Biochemist: An arginine on a target loop meets several binder residues at this site. The target is cytochrome c oxidase assembly protein 1-like protein from Spirurina, and its partner is a 68-residue minibinder.

Target: MSGVLGRVKTSTLLQIAGGTLIVGSTCIYLAHKSVQRRVRALPHYRKALQIVAEHEQARNALGPPVVVGNVDLADRRRNYISDFTSELRIPVAGDEDSGFMEVRATRVSSDCDFEMAQIELELEKRNCRVIIYDNGKWTSQKGH

Starting design: GKKEIIKILSKHREITGKLYKKVEKIYKEGPPEYSLSDHLYKVILFHLKTHYIVLTIIIKILKIQLNQ

The two are predicted to dock like this:
């Protein structure tokens, strides 16, 4: 036991505890922001936003302006990238309704870019699910 | 006094440890590879473990100082 440790003030020890908490919380915030930026840069994320913006019926059901939120990174089953499939559950909100845009993409191998397979819009107030894009590939991929 | 501070820090360390186990379960039970959130969970787990260790060290120092 060093005499230096015996002379350390209690206030200094509490500052170290508080400092590690603040630094850690900042790092978690920056990591969360970094992952959300990577999600927003995904080709099938960007394409999905374009498809919704051009889909008049979906836009009217939500009620412009339509705002998108961050994906729920704790929901790892609905927000993931794997070798052959990817799913994103993107929160959307408008003046008339809100809900989630469930984007599903597939690829032939992990070396290939994802190809859009399906977009399903889940509306909260209308309590309905509407497919707004479908190239037919998702049902054969998810047949389990 | 130091006794009360040790009590508060020990409670906080216990909470940090319980939270670490909860987050670790979420991380391990997610998709095994290519997860979007993998980096985020590694950062969270690193911070929680680091904070737990820091609190453990501080509590030991305070207990030693209290016994002097």
């Amino acid at each position: 036991m060093s005499g230096v440790l015996g002379r350390v003030k209690t206030s200094t020890l509490l500052q170290i505890a508080g400092g590690t908490l603040i630094v850690g919380s900042t790092c978690i915030y920056l990591a969360h922001k970094s992952v959300q930026r990577r999600v927003r840069a995904l080709p099938h994320y960007r394409k999905a936003l374009q498809i919704v913006a051009e889909h008049e019926q979906a836009r009217n059901a939500l009620g412009p302006p339509v705002v998108v939120g961050n994906v729920d990174l704790a929901d790892r089953r609905r927000n993931y990238i794997s070798d052959f499939t990817s799913e994103l559950r993107i929160p959307v909100a408008g003046d008339e309704d809100s809900g989630f845009m469930e984007v599903r993409a597939t690829r032939v191998s992990s070396d290939c870019d994802f190809e859009m397979a399906q977009i399903e819009l889940e509306l909260e107030k209308r309590n309905c699910r509407v497919i707004i894009y479908d190239n037919g590939k998702w049902t054969s991929q998810k047949g389990h | 006094g130091k006794k009360e501070i040790i009590k508060i820090l020990s409670k906080h360390r216990e909470i940090t440890g319980k939270l670490y186990k909860k987050v670790e379960k979420i991380y391990k039970e997610g998709p095994p590879e290519y997860s979007l959130s993998d980096h985020l969970y590694k950062v969270i787990l690193f911070h929680l473990k680091t904070h737990y260790i820091v609190l453990t060290i501080i509590i030991k120092i305070l207990k030693i100082q209290l016994n002097q």

Structural biologist: That arginine is R76. The binder has two helices joined by a loop, and its second helix runs along the target's helical stretch. Every structure and binding effect here is computed, not measured.

Biochemist: Edited positions are always the binder's, and their contacts the target's. Which way does binding move with I to Q at position 26 and P to W at position 31? Both original residues contact R76.

Structural biologist: Nowhere; the prediction stays flat. Q26 only grazes R76, while W31 rests on R77, perhaps an even trade.

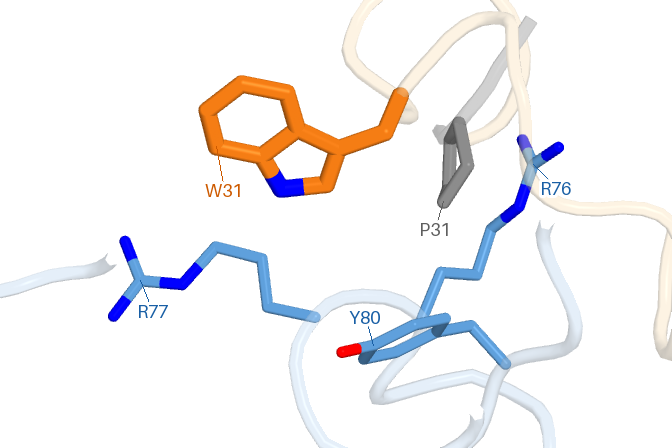
P to W at position 31 near target R76, R77 and Y80, with the old side chain gray, the new orange and target residues blue. Here and below, any dashes link polar atoms that lie close in one sampled model; only those that persist from model to model count as bonds in the text.

Biochemist: Is G to M at position 30 with L to M at position 36 worth synthesizing? In the loop, G30 grazes R76; L36 nestles against V39, N79, Y80 and I81.

Structural biologist: Probably not; predicted binding looks unchanged. M30 reaches R76 and R77, and M36 adds L88, but extra contact brings no evident benefit.

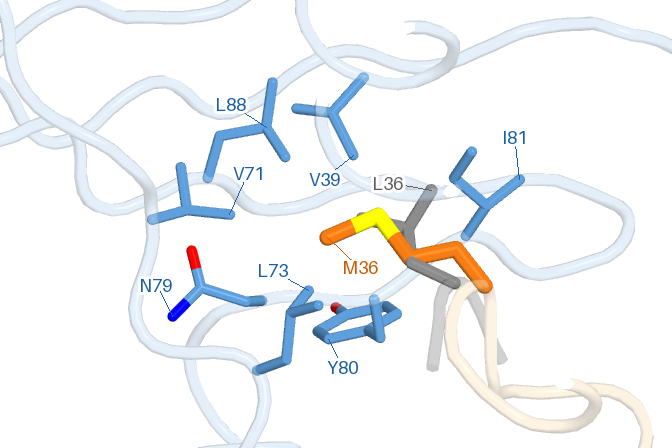
L to M at position 36, near target V39, I81 and L88.

Biochemist: What's the likely effect of L to Y at position 40, Y to F at position 41 and H to S at position 47? On the second helix, L40 meets A31, H32 and L73; Y41 meets R76; H47 meets L21, G24 and I28.

Structural biologist: A predicted gain, making this the best design so far and the base for further edits. Y40 keeps leucine's partners, F41 adds A74, and S47 releases L21. The ring at 40 may fill its space better, though no edit is isolated.

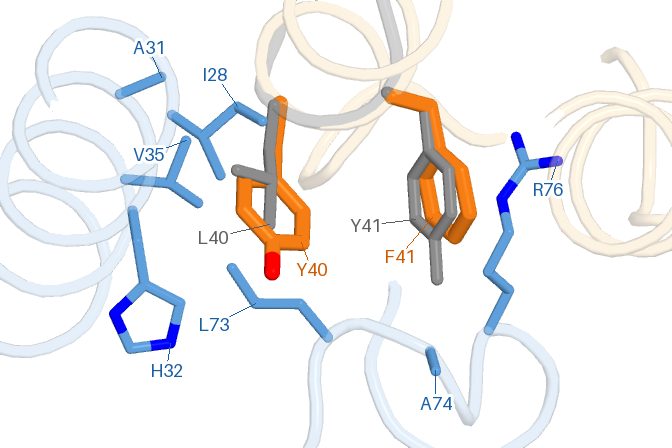
L to Y at position 40 and Y to F at position 41, near target H32, L73 and R76.

Biochemist: Where does binding go with K to Q at position 2, S to Y at position 37 and H to A at position 51? K2 grazes T10, S37 hydrogen-bonds to R76, and H51 to T20.

Structural biologist: Downward, in the prediction. Q2 bonds to T10 and Y37 spreads over V35, L73, N79 and Y80, but losing both original hydrogen bonds may outweigh that.

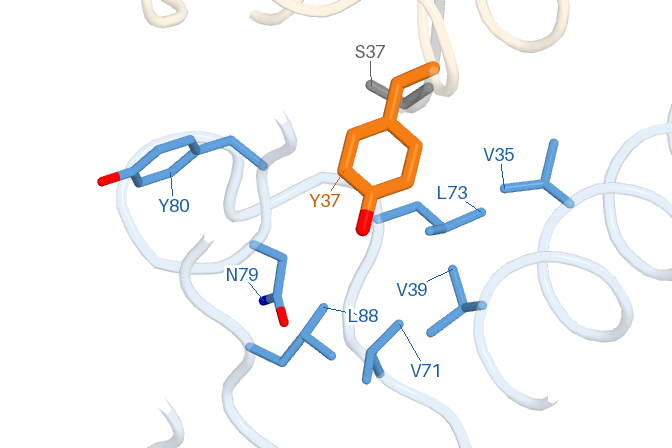
S to Y at position 37, near target V35, L73 and Y80.

Biochemist: Should I make V to L at position 43 with I to F at position 44? Both touch I28, and V43 also meets C27 and A31.

Structural biologist: Probably not; modelled binding matches the best design so far. L43 keeps only C27 and F44 stays on I28, suggesting a tolerant hydrophobic patch.

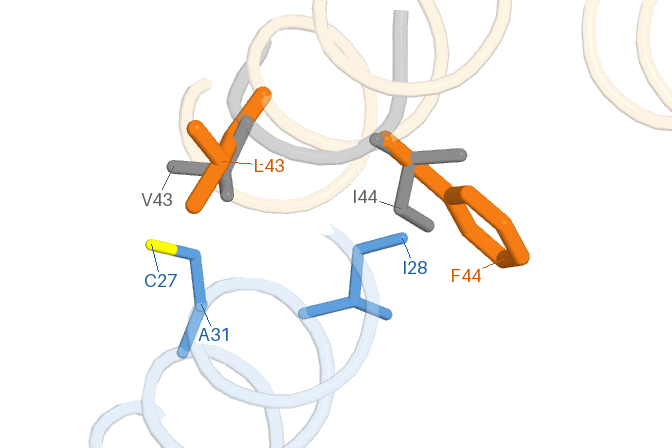
V to L at position 43 and I to F at position 44, near target C27, I28 and A31.

Biochemist: What follows from L to R at position 36 and S to A at position 37? L36 sits among V35, V39 and I81; S37 bonds to R76.

Structural biologist: A predicted loss. The new arginine touches I81 but approaches target R38, probably repelling it, and alanine cannot supply serine's hydrogen bond.

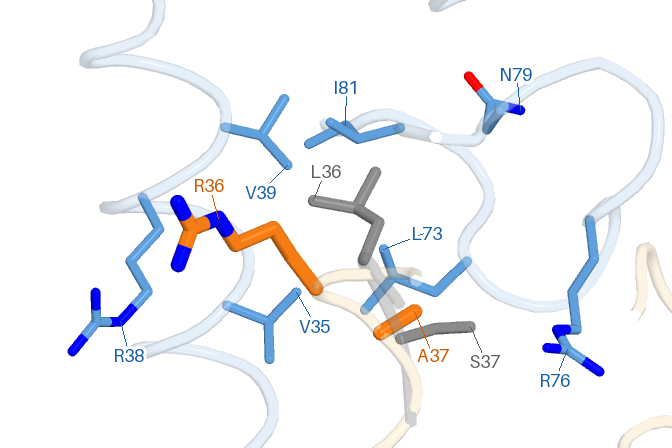
L to R at position 36 and S to A at position 37, near target R38, R76 and I81.

Biochemist: Which direction for L to R at position 9, F to M at position 41 and L to Y at position 55? L9 contacts L14, F41 contacts A74 and R76, and L55 skims A17.

Structural biologist: Computed binding falls. R9 hardly reaches L14, M41 keeps only A74, and Y55 gains nothing. Thinner packing is a plausible cause.

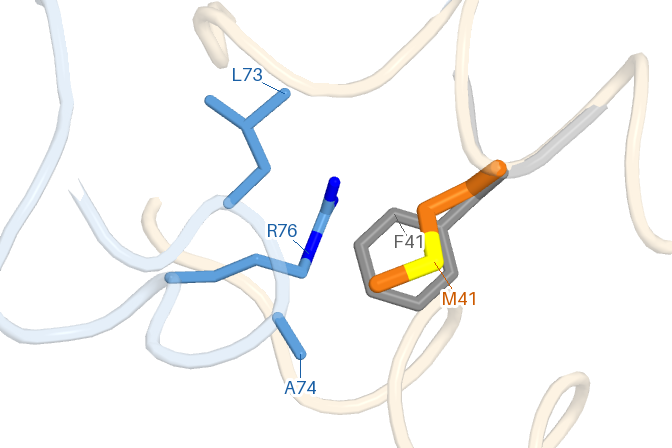
F to M at position 41, near target L73, A74 and R76.

Biochemist: Is a mutant with L to M at position 36, I to V at position 44 and L to Y at position 62 worth making? L36's partners include V35 and Y80; I44 touches I28; L62 touches T10 and L13.

Structural biologist: No, it is expected to bind worse. M36 trades V35 and Y80 for L88, the others keep their partners, and the binder's first helix loses L14. Methionine was tolerated earlier, so bulk at 62 is one suspect.

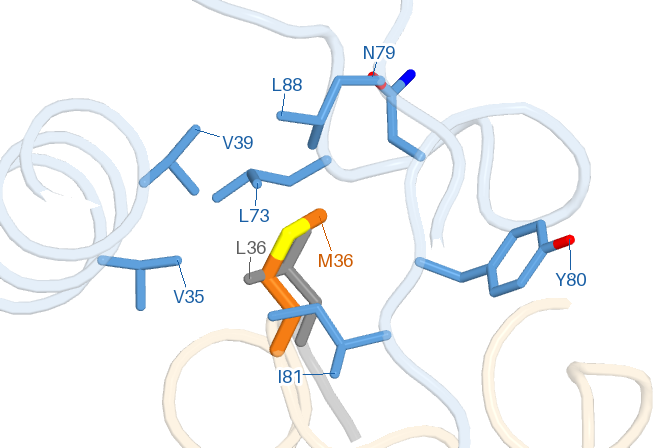
L to M at position 36, near target V35, Y80 and L88.

Biochemist: What's the likely effect of E to G at position 33 and Y to E at position 34? E33 skims I81 and S82; Y34 leans on Y80.

Structural biologist: A computed gain, so this becomes the best design so far. G33 makes little contact, but E34 keeps Y80, forms a salt bridge with R76 and hydrogen-bonds to I81's backbone. Binder S35 also pairs backbones with I81. Charge pairing probably secures the loop, perhaps helped by glycine's flexibility.

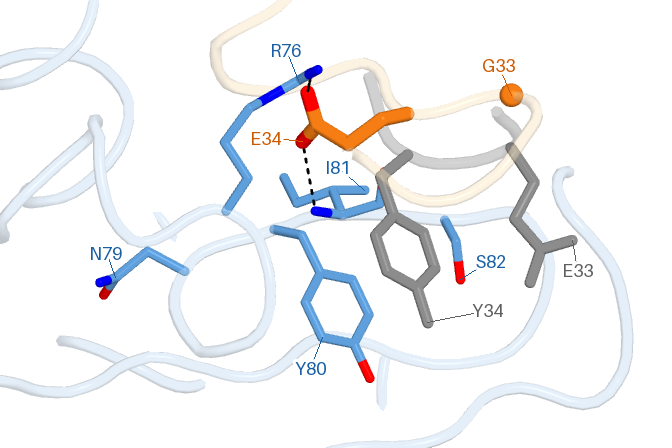
Y to E at position 34 and E to G at position 33, near target R76, Y80 and I81.

Biochemist: How does binding move with I to Q at position 44 and I to V at position 58? I44 touches I28; I58 spans L13, I16 and A17.

Structural biologist: It stays level in the model. Q44 retains I28, and V58 only L13. Binder V54 picks up I16, possibly compensating.

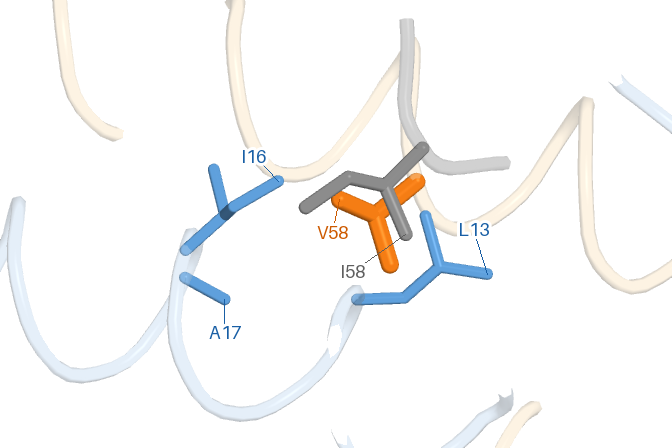
I to V at position 58, near target L13, I16 and A17.

Biochemist: Would you synthesize E to P at position 34, S to Q at position 35 and L to A at position 36? All three contact I81, with E34 also holding R76 and L36 touching V35 and V39.

Structural biologist: No, predicted binding is weaker. Q35 bonds to S82, but P34 and A36 scarcely reach the target, probably loosening the loop's grip.

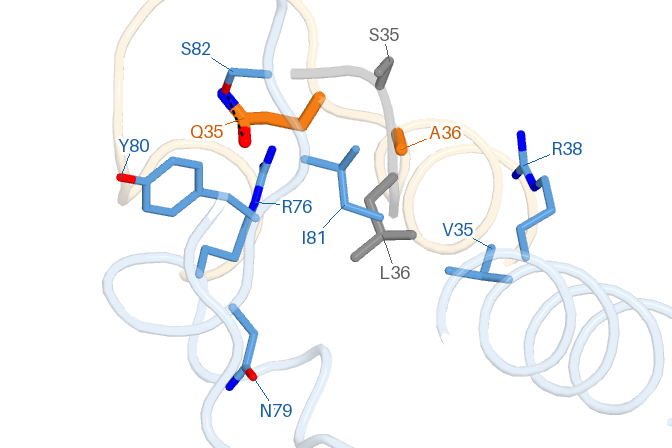
L to A at position 36 and S to Q at position 35, near target V35, I81 and S82.

Biochemist: What should I expect from H to Y at position 51 and V to Y at position 54? They touch L21 and T20, respectively.

Structural biologist: No real change is predicted. Both tyrosines lie against T20, and Y51 keeps L21. This stretch seems to accept rings without rewarding them.

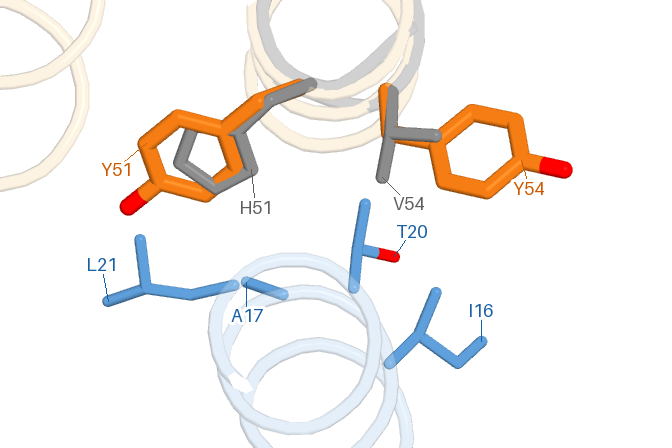
H to Y at position 51 and V to Y at position 54, near target T20 and L21.

Biochemist: Which way with S to D at position 47, I to Y at position 61 and L to W at position 62? S47 meets G24 and I28; I61 meets L5 and L13; L62 meets T10 and L13.

Structural biologist: Steeply downward, by prediction. D47 and W62 keep their partners, Y61 shifts to V8, and binder Q65 loses its bond to L5. A charge against nonpolar surface and oversized rings could both contribute.

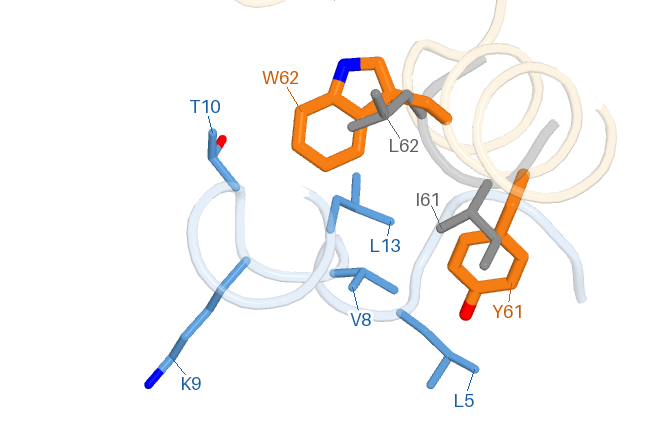
I to Y at position 61 and L to W at position 62, near target L5, V8 and L13.

Biochemist: Does E to Y at position 34 with H to Q at position 51 merit synthesis? E34 holds R76, Y80 and I81; H51 touches L21.

Structural biologist: No, modelled binding worsens. Q51 bonds to the backbones of A17 and L21, but Y34 merely brushes I81, D83 and R107. Losing glutamate's interactions probably dominates.

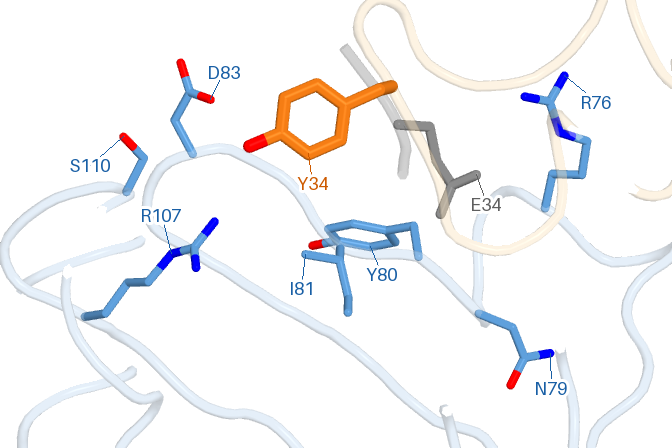
E to Y at position 34, near target R76, I81 and R107.

Biochemist: What's the likely effect of D to Q at position 38, Y to R at position 40 and L to I at position 55? D38 skims R76, Y40 sits against A31, H32 and L73, and L55 skims A17.

Structural biologist: A large predicted loss. R40 abandons all three partners and lies near target R37, while Q38 and I55 make little or no contact. Lost packing plus repulsion is the likely explanation.

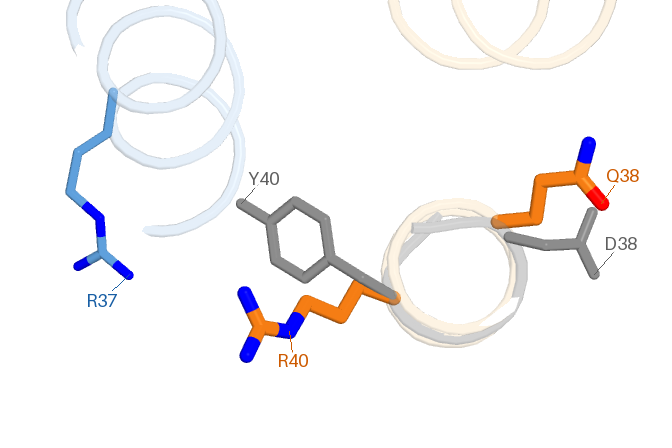
Y to R at position 40 and D to Q at position 38, with target R37 and the old binder overlaid on the new pose.

Biochemist: Where does binding go with S to A at position 35 and D to N at position 38? S35's backbone bonds to R38 and I81; D38 grazes R76.

Structural biologist: Nowhere, as computed. A35 preserves both bonds, which need no hydroxyl. N38 bonds to R76 as binder S37 lets go, apparently an even exchange.

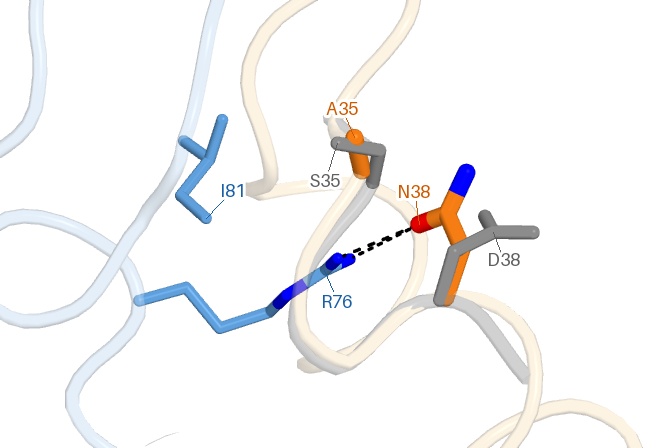
S to A at position 35 and D to N at position 38, near target R76 and I81.

Biochemist: Is it worth making G to S at position 30, S to N at position 37 and Y to L at position 40? G30 grazes R76, S37 bonds to it, and Y40 meets A31, H32 and L73.

Structural biologist: No, expected binding drops. S30 and N37 both bond to R76 and L40 keeps tyrosine's partners, so the contacts don't explain it.

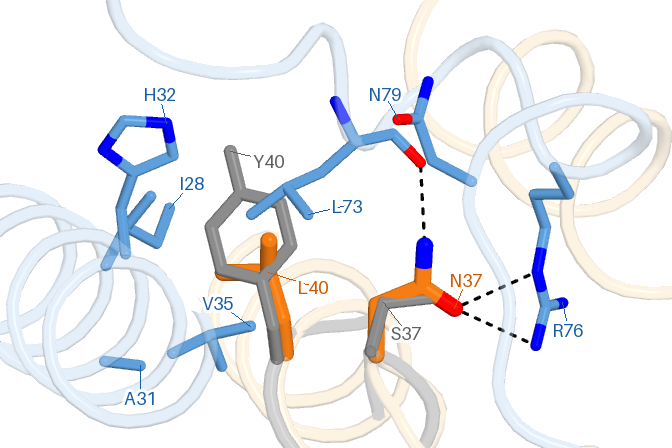
Y to L at position 40 and S to N at position 37, near target H32, L73 and R76.

Biochemist: What comes of E to K at position 34, S to V at position 35 and S to N at position 37? E34 and S37 engage R76; S35 bonds to R38 and I81.

Structural biologist: A modelled loss. N37 keeps R76, but K34 retains only Y80 and binder V35 loses both bonds. Reversing the charge beside R76 probably hurts.

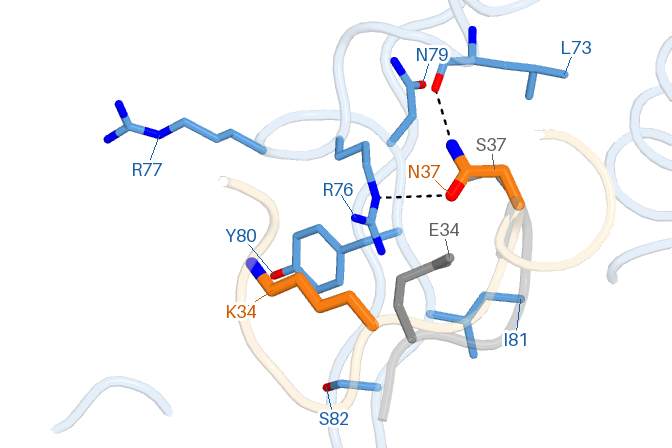
E to K at position 34 and S to N at position 37, near target L73, R76 and Y80.

Biochemist: Which direction with H to E at position 12 and E to P at position 34? H12 has no stable partner; E34 holds R76, Y80 and I81.

Structural biologist: Predicted binding declines. E12 remains unengaged, and P34 only brushes I81 and S82. Binder D38 takes up a salt bridge with R76, seemingly an inadequate substitute.

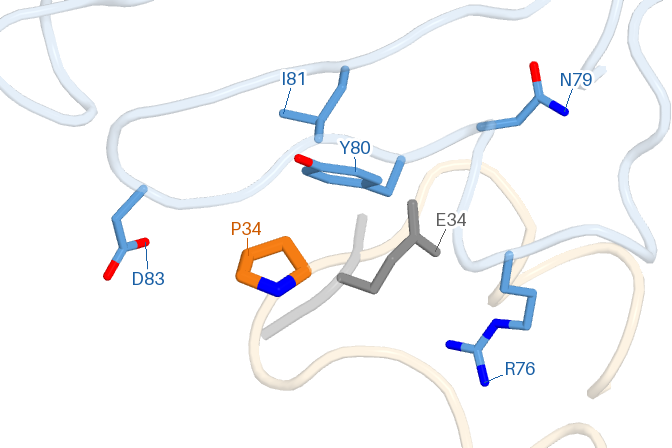
E to P at position 34, near target R76, Y80 and I81.

Biochemist: Which design is best overall?

Structural biologist: The one carrying G33, E34, Y40, F41 and S47. It is predicted to bind far better than the start, with a confidently modelled interface.

Final design: GKKEIIKILSKHREITGKLYKKVEKIYKEGPPGESLSDHYFKVILFSLKTHYIVLTIIIKILKIQLNQ

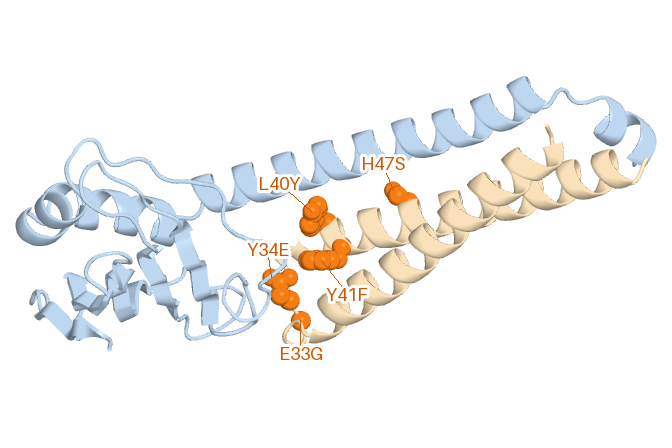
The final complex, with the target pale blue, the binder pale orange and side chains differing from the start as orange spheres.

Biochemist: What does this target want from a binder?

Structural biologist: Since edits come in groups, individual preferences are inferences. In and beside the binder's loop, the predictions favor glutamate at 34 facing target R76, backbone pairing from 35 to target I81, leucine at 36 and serine at 37. Further along, they favor tyrosine at 40, phenylalanine at 41 and a small neutral residue at 47, with aliphatic side chains at 9, 58, 61 and 62 covering the patch around target L13 and L14. Binder positions 43, 44, 51 and 54 look more forgiving. The predictions argue against positive charge at 34, 36 or 40 near the target's arginines, proline at 34, an acid at 47, and large rings at 61 and 62.